Q: The target is 2-amino-4-hydroxy-6-hydroxymethyldihydropteridine pyrophosphokinase from Acanthopleuribacteraceae.

Target sequence: MAPNQNQVAVGLGSNLHNRFDFLVQAAEALCALPFLREPQFSPIYETAAVDCPDPRPFLNAAACFLCHEHPEVLLTALQGIEQQLDRRRPYRNAPRTIDLDLLLFGNRKIETPRLQVPHPRFHLRLFVTTPLAQIAPDRRHPDLNCTLAELDQHLRQTQQDANPSPTLHTRQWSRTFH

Starting minibinder: SDERERFIAQVFINVIEKAKENGNPFSPDVLRYFIEYLEQFGGSEETKEVVEKLRKIYEEEVKKEEENQ

Co-folded model of the target and the binder:
């Protein structure tokens, strides 16, 4: 039996030299998945690295879809895309080429060893909330009784140095993902 | 372009193999969607090789469903 459709949100991030190309390749792979429909991609933002071995700034974006599969299937697909893009790692434990995070899966709350949804820390991170609020401002966080726009505004108003403000990098991706 | 097609094909086989390794293989219906997506391209040699691998996985999963009836 196929699962019901769920609105899902995915975070994307990379801080490598060719970080923009990795974001584009990840977006293309996401759009090719047969169980994800109606893609929406945020603008791309640049965010300073905090507490990272590599001090290069990140590019971050968010994407929303309608998902026709179970959360574990989507997680596996995200991990598969990360792994495919990561094959360029120069040594074991090298930094990842790209991070793909499952942020929201409908209004569901999932806590298993493999999967935590809503993502347990995205509500604390402007580099996630800022792009996500651009494409889903009225979406509600299942735990926090607020919209994503309200969450982003709150973080901006209470922001500390440990949560640096993202700056707009690319308003439109150079390709259309439909 | 052929480069994009090859990349997508490699992503698909990696995703499908990882799902199988995790004990959550895709259903035959979903596997068929993966295959049909790749077949809509003109088909580089590398993409055709991936499609052949996916068809073998598809046949294996169909067989498992038939054995469970």
């Amino acid at each position: 039996m196929a699962p019901n459709q769920n609105q899902v949100a995915v975070g994307l991030g990379s801080n490598l030299h060719n970080r923009f190309d990795f974001l584009v390749q990840a977006a293309e792979a996401l759009c090719a998945l047969p169980f994800l429909r109606e893609p929406q991609f945020s603008p791309i933002y640049e965010t300073a690295a905090v507490d990272c071995p590599d001090p290069r700034p990140f590019l971050n974006a968010a994407a929303c879809f309608l998902c026709h599969e179970h959360p574990e299937v989507l997680l596996t697909a995200l991990q598969g895309i990360e792994q495919q893009l990561d094959r360029r790692r120069p040594y074991r434990n090298a930094p990842r080429t790209i991070d793909l995070d499952l942020l929201l899966f409908g209004n569901r709350k999932i806590e298993t060893p493999r999967l935590q949804v809503p993502h347990p820390r995205f509500h604390l991170r402007l580099f996630v909330t800022t792009p996500l609020a651009q494409i889903a401002p009225d979406r509600r966080h299942p735990d926090l009784n607020c919209t994503l726009a309200e969450l982003d505004q709150h973080l901006r108003q209470t922001q500390q140095d440990a949560n640096p403000s993202p700056t707009l990098h690319t308003r439109q991706w150079s390709r259309t993902f439909h | 372009s052929d480069e994009r097609e090859r990349f997508i094909a490699q992503v698909f086989i990696n995703v499908i193999e990882k799902a199988k390794e995790n004990g959550n293989p895709f259903s035959p219906d979903v596997l068929r969607y993966f295959i049909e997506y790749l077949e809509q391209f003109g088909g580089s040699e590398e993409t055709k090789e991936v499609v052949e691998k996916l068809r073998k996985i598809y046949e294996e999963e169909v067989k498992k469903e038939e054995e469970n009836q």

All structures and binding effects here are computed, not measured.

What does F7I+V30P+F34M do to the starting design, our initial template?

A: The template has no reliable placement on the target, so the old residues have no assignable contacts. The edits are predicted to diminish binding. The new design is also unplaced, so contacts cannot explain the loss.

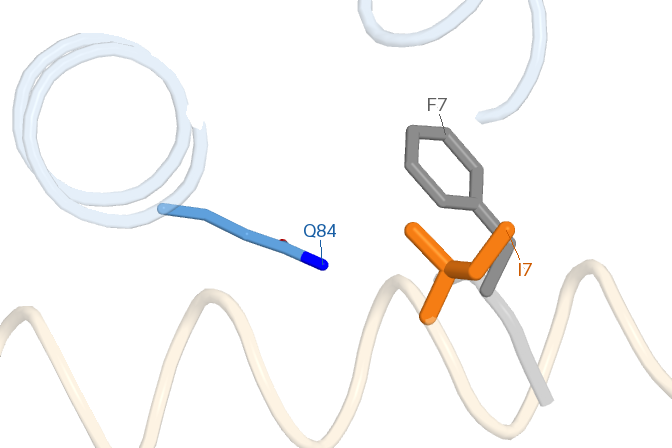
F7I near target Gln84, with the old binder overlaid on the new pose, shows the old side chain in gray, the new in orange and target residues in blue. Dashes in these pictures mark polar contacts in a single prediction; some don't hold up in repeat predictions, and the text doesn't count them.

Q: What about R4K+K18R+F26Y?

A: From the same unplaced template, predicted binding is about unchanged. These conservative swaps still give no dependable pose.

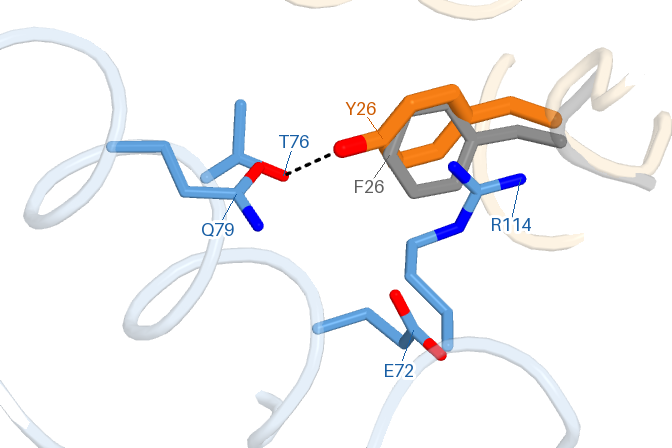
F26Y is shown near target Glu72, Thr76, Gln79 and Arg114, with the old binder overlaid on the new pose.

Q: And V15W+F26Y+Y37V?

A: The old residues again have no known partners, and the modelled interaction gets weaker. The placement remains too uncertain to say why.

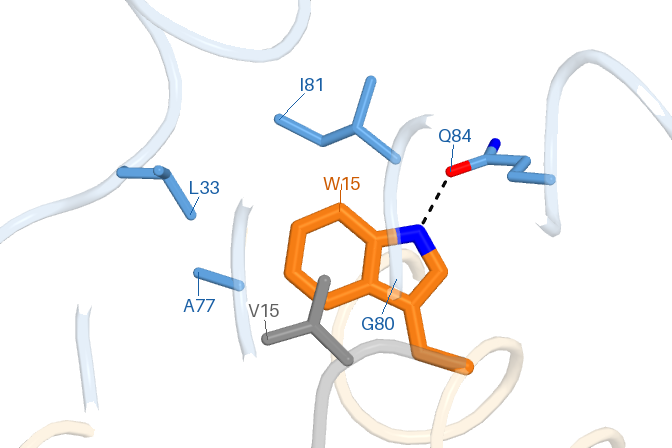
V15W is shown with target Leu33, Ala77, Gly80, Ile81 and Gln84.

Q: How does K18V+N24V fare?

A: Binder Lys18, in the first helix, and Asn24, in the following loop, have no established contacts. Replacing them brings a large predicted gain, and this design becomes the template. The binder now has a definite pose, with Val18 against target Thr76 and Val24 against target Glu72 and Val73. Compact nonpolar side chains probably suit this helical surface better than polar ones, though neither edit can be credited alone.

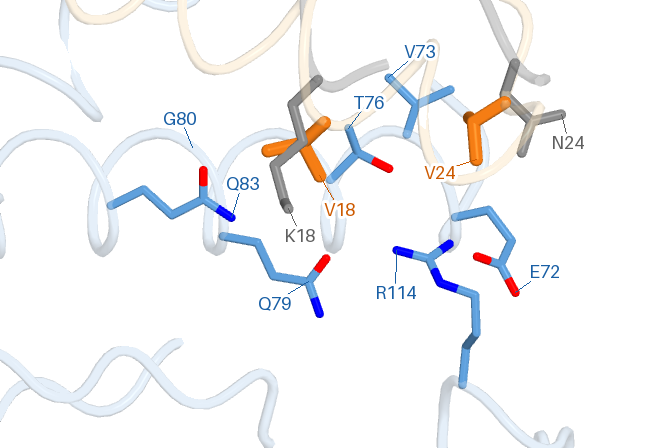
K18V+N24V is shown with target Glu72, Val73, Thr76, Gln79, Gly80 and Arg114.

Q: What happens with Q10S+V15S+N22Y?

A: In the binder's first helix, Gln10 rests on target Gln84, Val15 covers target Ala77 and Gly80, and Asn22 hydrogen-bonds to target Arg114. The result is a predicted loss. Ser10 keeps its partner and Tyr22 touches Arg114 without the bond, while Ser15 only grazes its patch. Reduced nonpolar cover at position 15 may contribute.

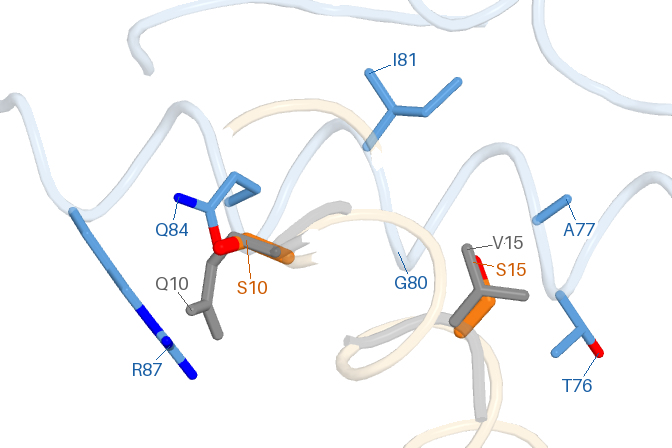
V15S and Q10S are shown with target Thr76, Ala77, Gly80 and Gln84.

Q: What does I8P+V11I+E17W do?

A: Binder Ile8 touches target Ala29 and Ala32, binder Val11 touches target Ala29 and Gln84, and binder Glu17 forms a salt bridge with target Arg87. The modelled interaction gets much weaker. Ile11 adds target Ile81, but Pro8 keeps only Ala32 and Trp17 has no lasting contact. Proline probably disturbs the helix, and the missing salt bridge may add to the cost.

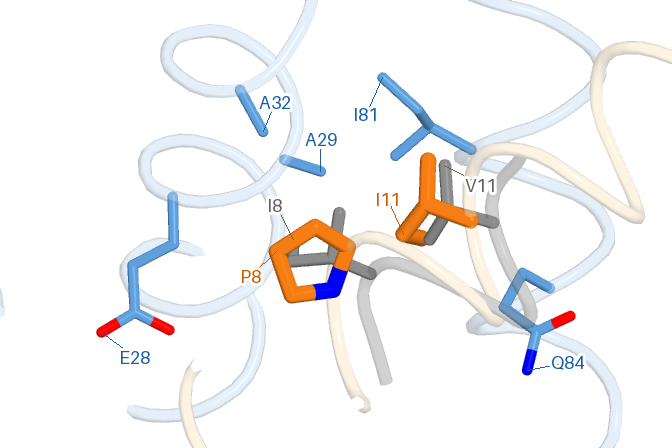
V11I and I8P are shown with target Ala29, Ala32, Ile81 and Gln84.

Q: And F7M+V15L+Y33E?

A: Binder Phe7 spans target Gln25, Ala29, Gln84, Leu85 and Arg88. Binder Val15 covers Ala77 and Gly80, and Tyr33, in the second helix, leans on target Pro34. The edits are predicted to diminish binding greatly. Met7 retains only Gln25 and Arg88, while Leu15 and Glu33 keep their partners and Glu33 gains a salt bridge to target Arg37. Losing the broad ring at position 7 is a plausible cause, though it is not isolated.

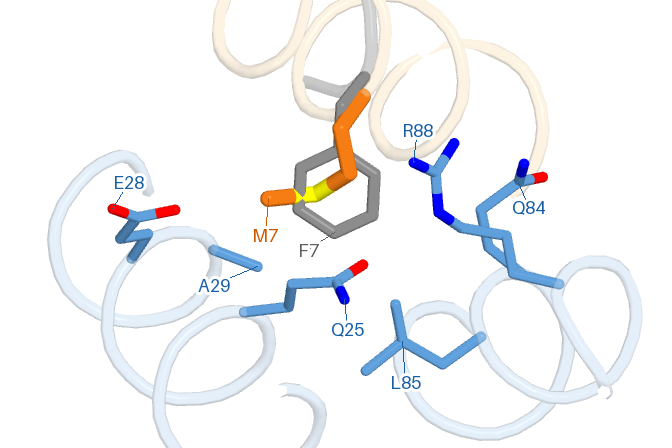
F7M is shown with target Gln25, Ala29, Gln84, Leu85 and Arg88.

Q: How about I8M+I57M?

A: Binder Ile8 lies on target Ala29 and Ala32, while Ile57, in the third helix, is off the interface. Predicted binding holds about level. Met8 reaches the same alanines and Met57 stays clear, suggesting that a flexible nonpolar chain can serve at position 8.

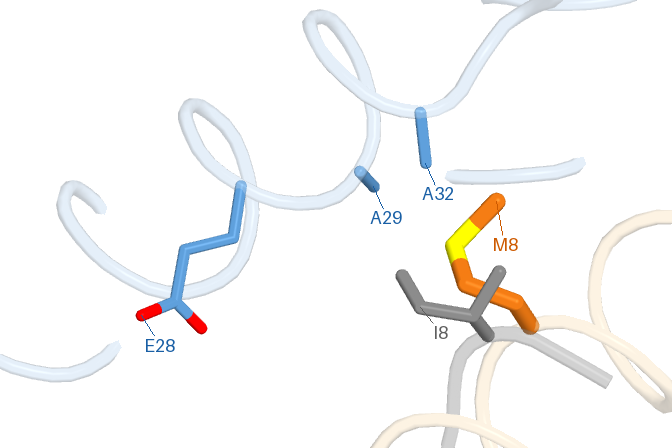
I8M is shown with target Glu28, Ala29 and Ala32.

Q: What comes of Q10E+F12I?

A: Binder Gln10 meets target Gln84, and binder Phe12 meets target Ala32. There is a large predicted loss. Glu10 hardly reaches Gln84, Ile12 loses steady contact, and binder Asn14 loses its hydrogen bond to target Arg87. Isoleucine may be too short to replace the ring, although the new charge could also matter.

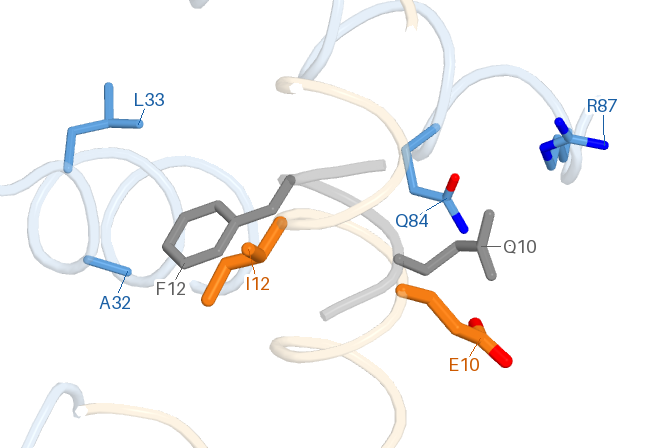
Q10E+F12I is shown with target Ala32, Leu33, Gln84 and Arg87.

Q: And N14G+E52A?

A: Binder Asn14 hydrogen-bonds to target Arg87, and Glu52, in the third helix, has no regular partner. The modelled interaction changes little. Gly14 merely brushes target Gly80 and Gln84, and Ala52 stays away, so that hydrogen bond seems dispensable.

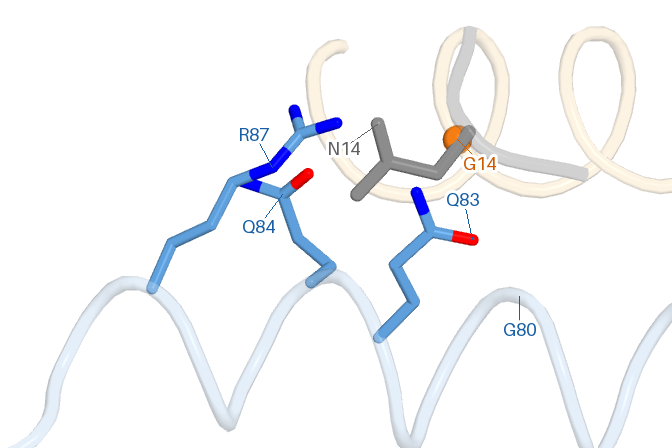
N14G is shown with target Gly80, Gln83, Gln84 and Arg87.

Q: What does F7T+V11N+N22K do?

A: Binder Phe7 and Val11 both touch target Ala29 and Gln84, and binder Asn22 bonds to target Arg114. Predicted binding falls sharply, and the pose is no longer reliable. Polar residues at positions 7 and 11 probably remove central nonpolar packing, and Lys22 may be repelled by Arg114.

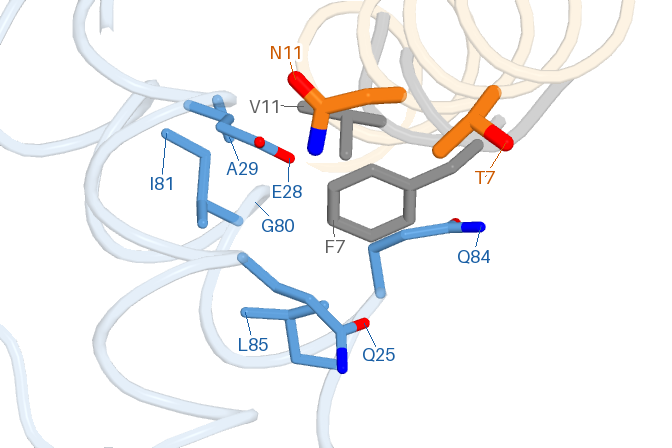
F7T and V11N are shown with target Gln25, Ala29, Ile81, Gln84 and Leu85.

Q: How does I8L+V30F fare?

A: Binder Ile8 touches target Ala29 and Ala32, and Val30, in the second helix, touches target Phe35 and Glu69. The pair is predicted to diminish binding. Leu8 keeps both alanines. Phe30 meets Phe35 and target Val73, while binder Phe26 loses Val73 and target Thr76, so the new ring may crowd its neighbor.

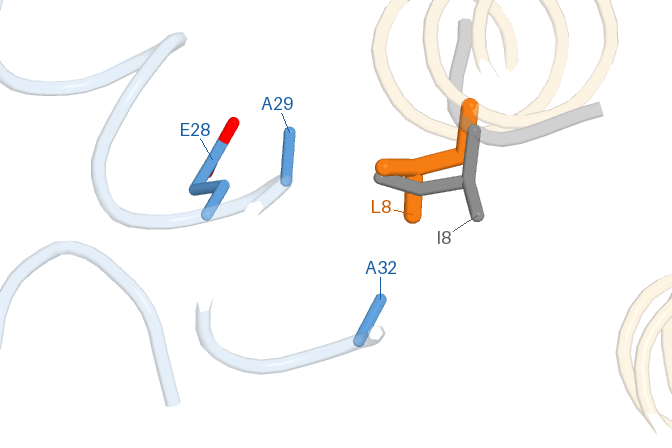
I8L is shown with target Glu28, Ala29 and Ala32.

Q: What about N22L+Y33F?

A: Binder Asn22 bonds to target Arg114, and binder Tyr33 rests on target Pro34. No appreciable change in binding is predicted. Leu22 still lies against Arg114 and Phe33 against Pro34, so neither the hydrogen bond nor the tyrosine hydroxyl appears essential.

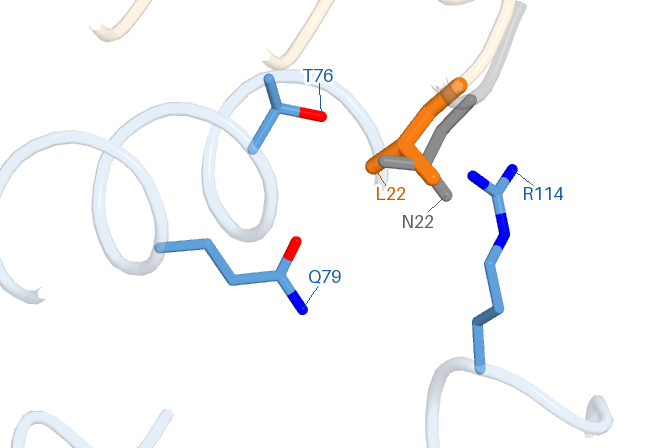
N22L is shown with target Thr76, Gln79 and Arg114.

Q: And R4N+S27P?

A: Binder Arg4 skims target Glu28, and Ser27, in the binder's loop, hydrogen-bonds to target Glu69. The modelled interaction stays about as strong. Asn4 remains marginal, and Pro27 sits against Glu69 and target Val73, perhaps making up for the bond with packing.

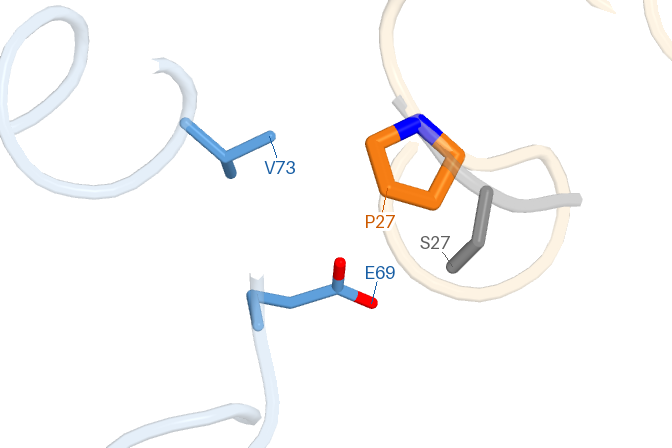
S27P is shown with target Glu69 and Val73.

Q: What happens with V30L+F41Y+L54T?

A: Binder Val30 touches target Phe35 and Glu69, while binder Phe41 and Leu54 make no sustained target contact. The edits are predicted to boost binding, and this design becomes the template. Leu30 lies on target Pro34 and Phe35, and binder Val11 gains target Ile81, though binder Phe34 leaves Pro34. Leucine may fit this nonpolar loop better than valine without an aromatic ring's bulk. Tyr41 and Thr54 stay off the target, but could help indirectly.

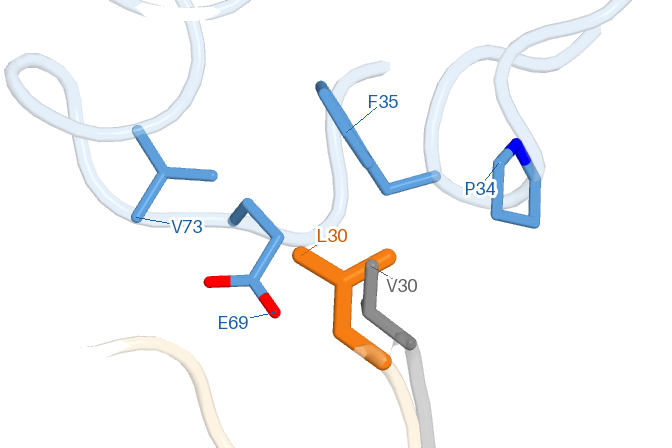
V30L is shown with target Pro34, Phe35, Glu69 and Val73.

Q: What does I8M+Q10G do?

A: Binder Ile8 covers target Ala29 and Ala32, and binder Gln10 touches target Gln84. Predicted binding is much the same. Met8 keeps the alanines and Gly10 makes only glancing contact. The glutamine thus seems expendable, which points toward the accompanying edits in the earlier losses involving position 10.

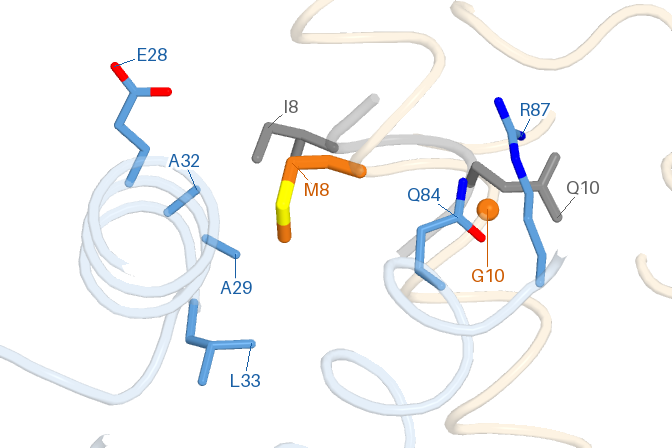
I8M+Q10G is shown with target Ala29, Ala32 and Gln84.

Q: Which design is best overall?

A: The one carrying K18V+N24V+V30L+F41Y+L54T, a large predicted gain over the start, with a confidently modelled interface.

Final sequence: SDERERFIAQVFINVIEVAKENGVPFSPDLLRYFIEYLEQYGGSEETKEVVEKTRKIYEEEVKKEEENQ

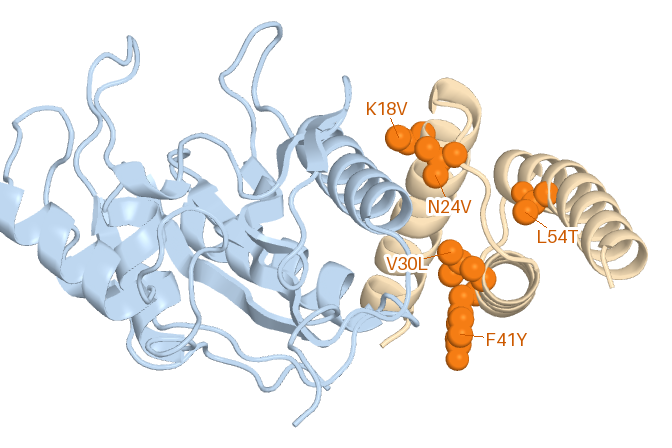
The whole complex shows the target in pale blue, the binder in pale orange and side chains that differ from the start as orange spheres.

Q: What does this target want from a binder?

A: The predictions favor a mostly nonpolar helix face laid across the target's helices. On the binder, that means aromatic Phe7 over target Gln25, Ala29, Gln84 and Leu85, aromatic Phe12 at target Ala32, and isoleucine or methionine at position 8. Compact valines suit binder positions 11, 15, 18 and 24, following the target surface from Gln84 to Glu72. Binder Phe26 covers target Val73 and Thr76, while Leu30 and a ring at position 33 cover the target's Pro34 and Phe35 loop. The hydrogen bonds from binder positions 14, 22 and 27 appear optional.

The predictions disfavor proline in the first helix, polar residues at binder positions 7, 11 and 15, loss of the rings at 7 and 12, and extra bulk at 15 or an aromatic ring at 30. Each of these warnings is an inference from edits made in combination.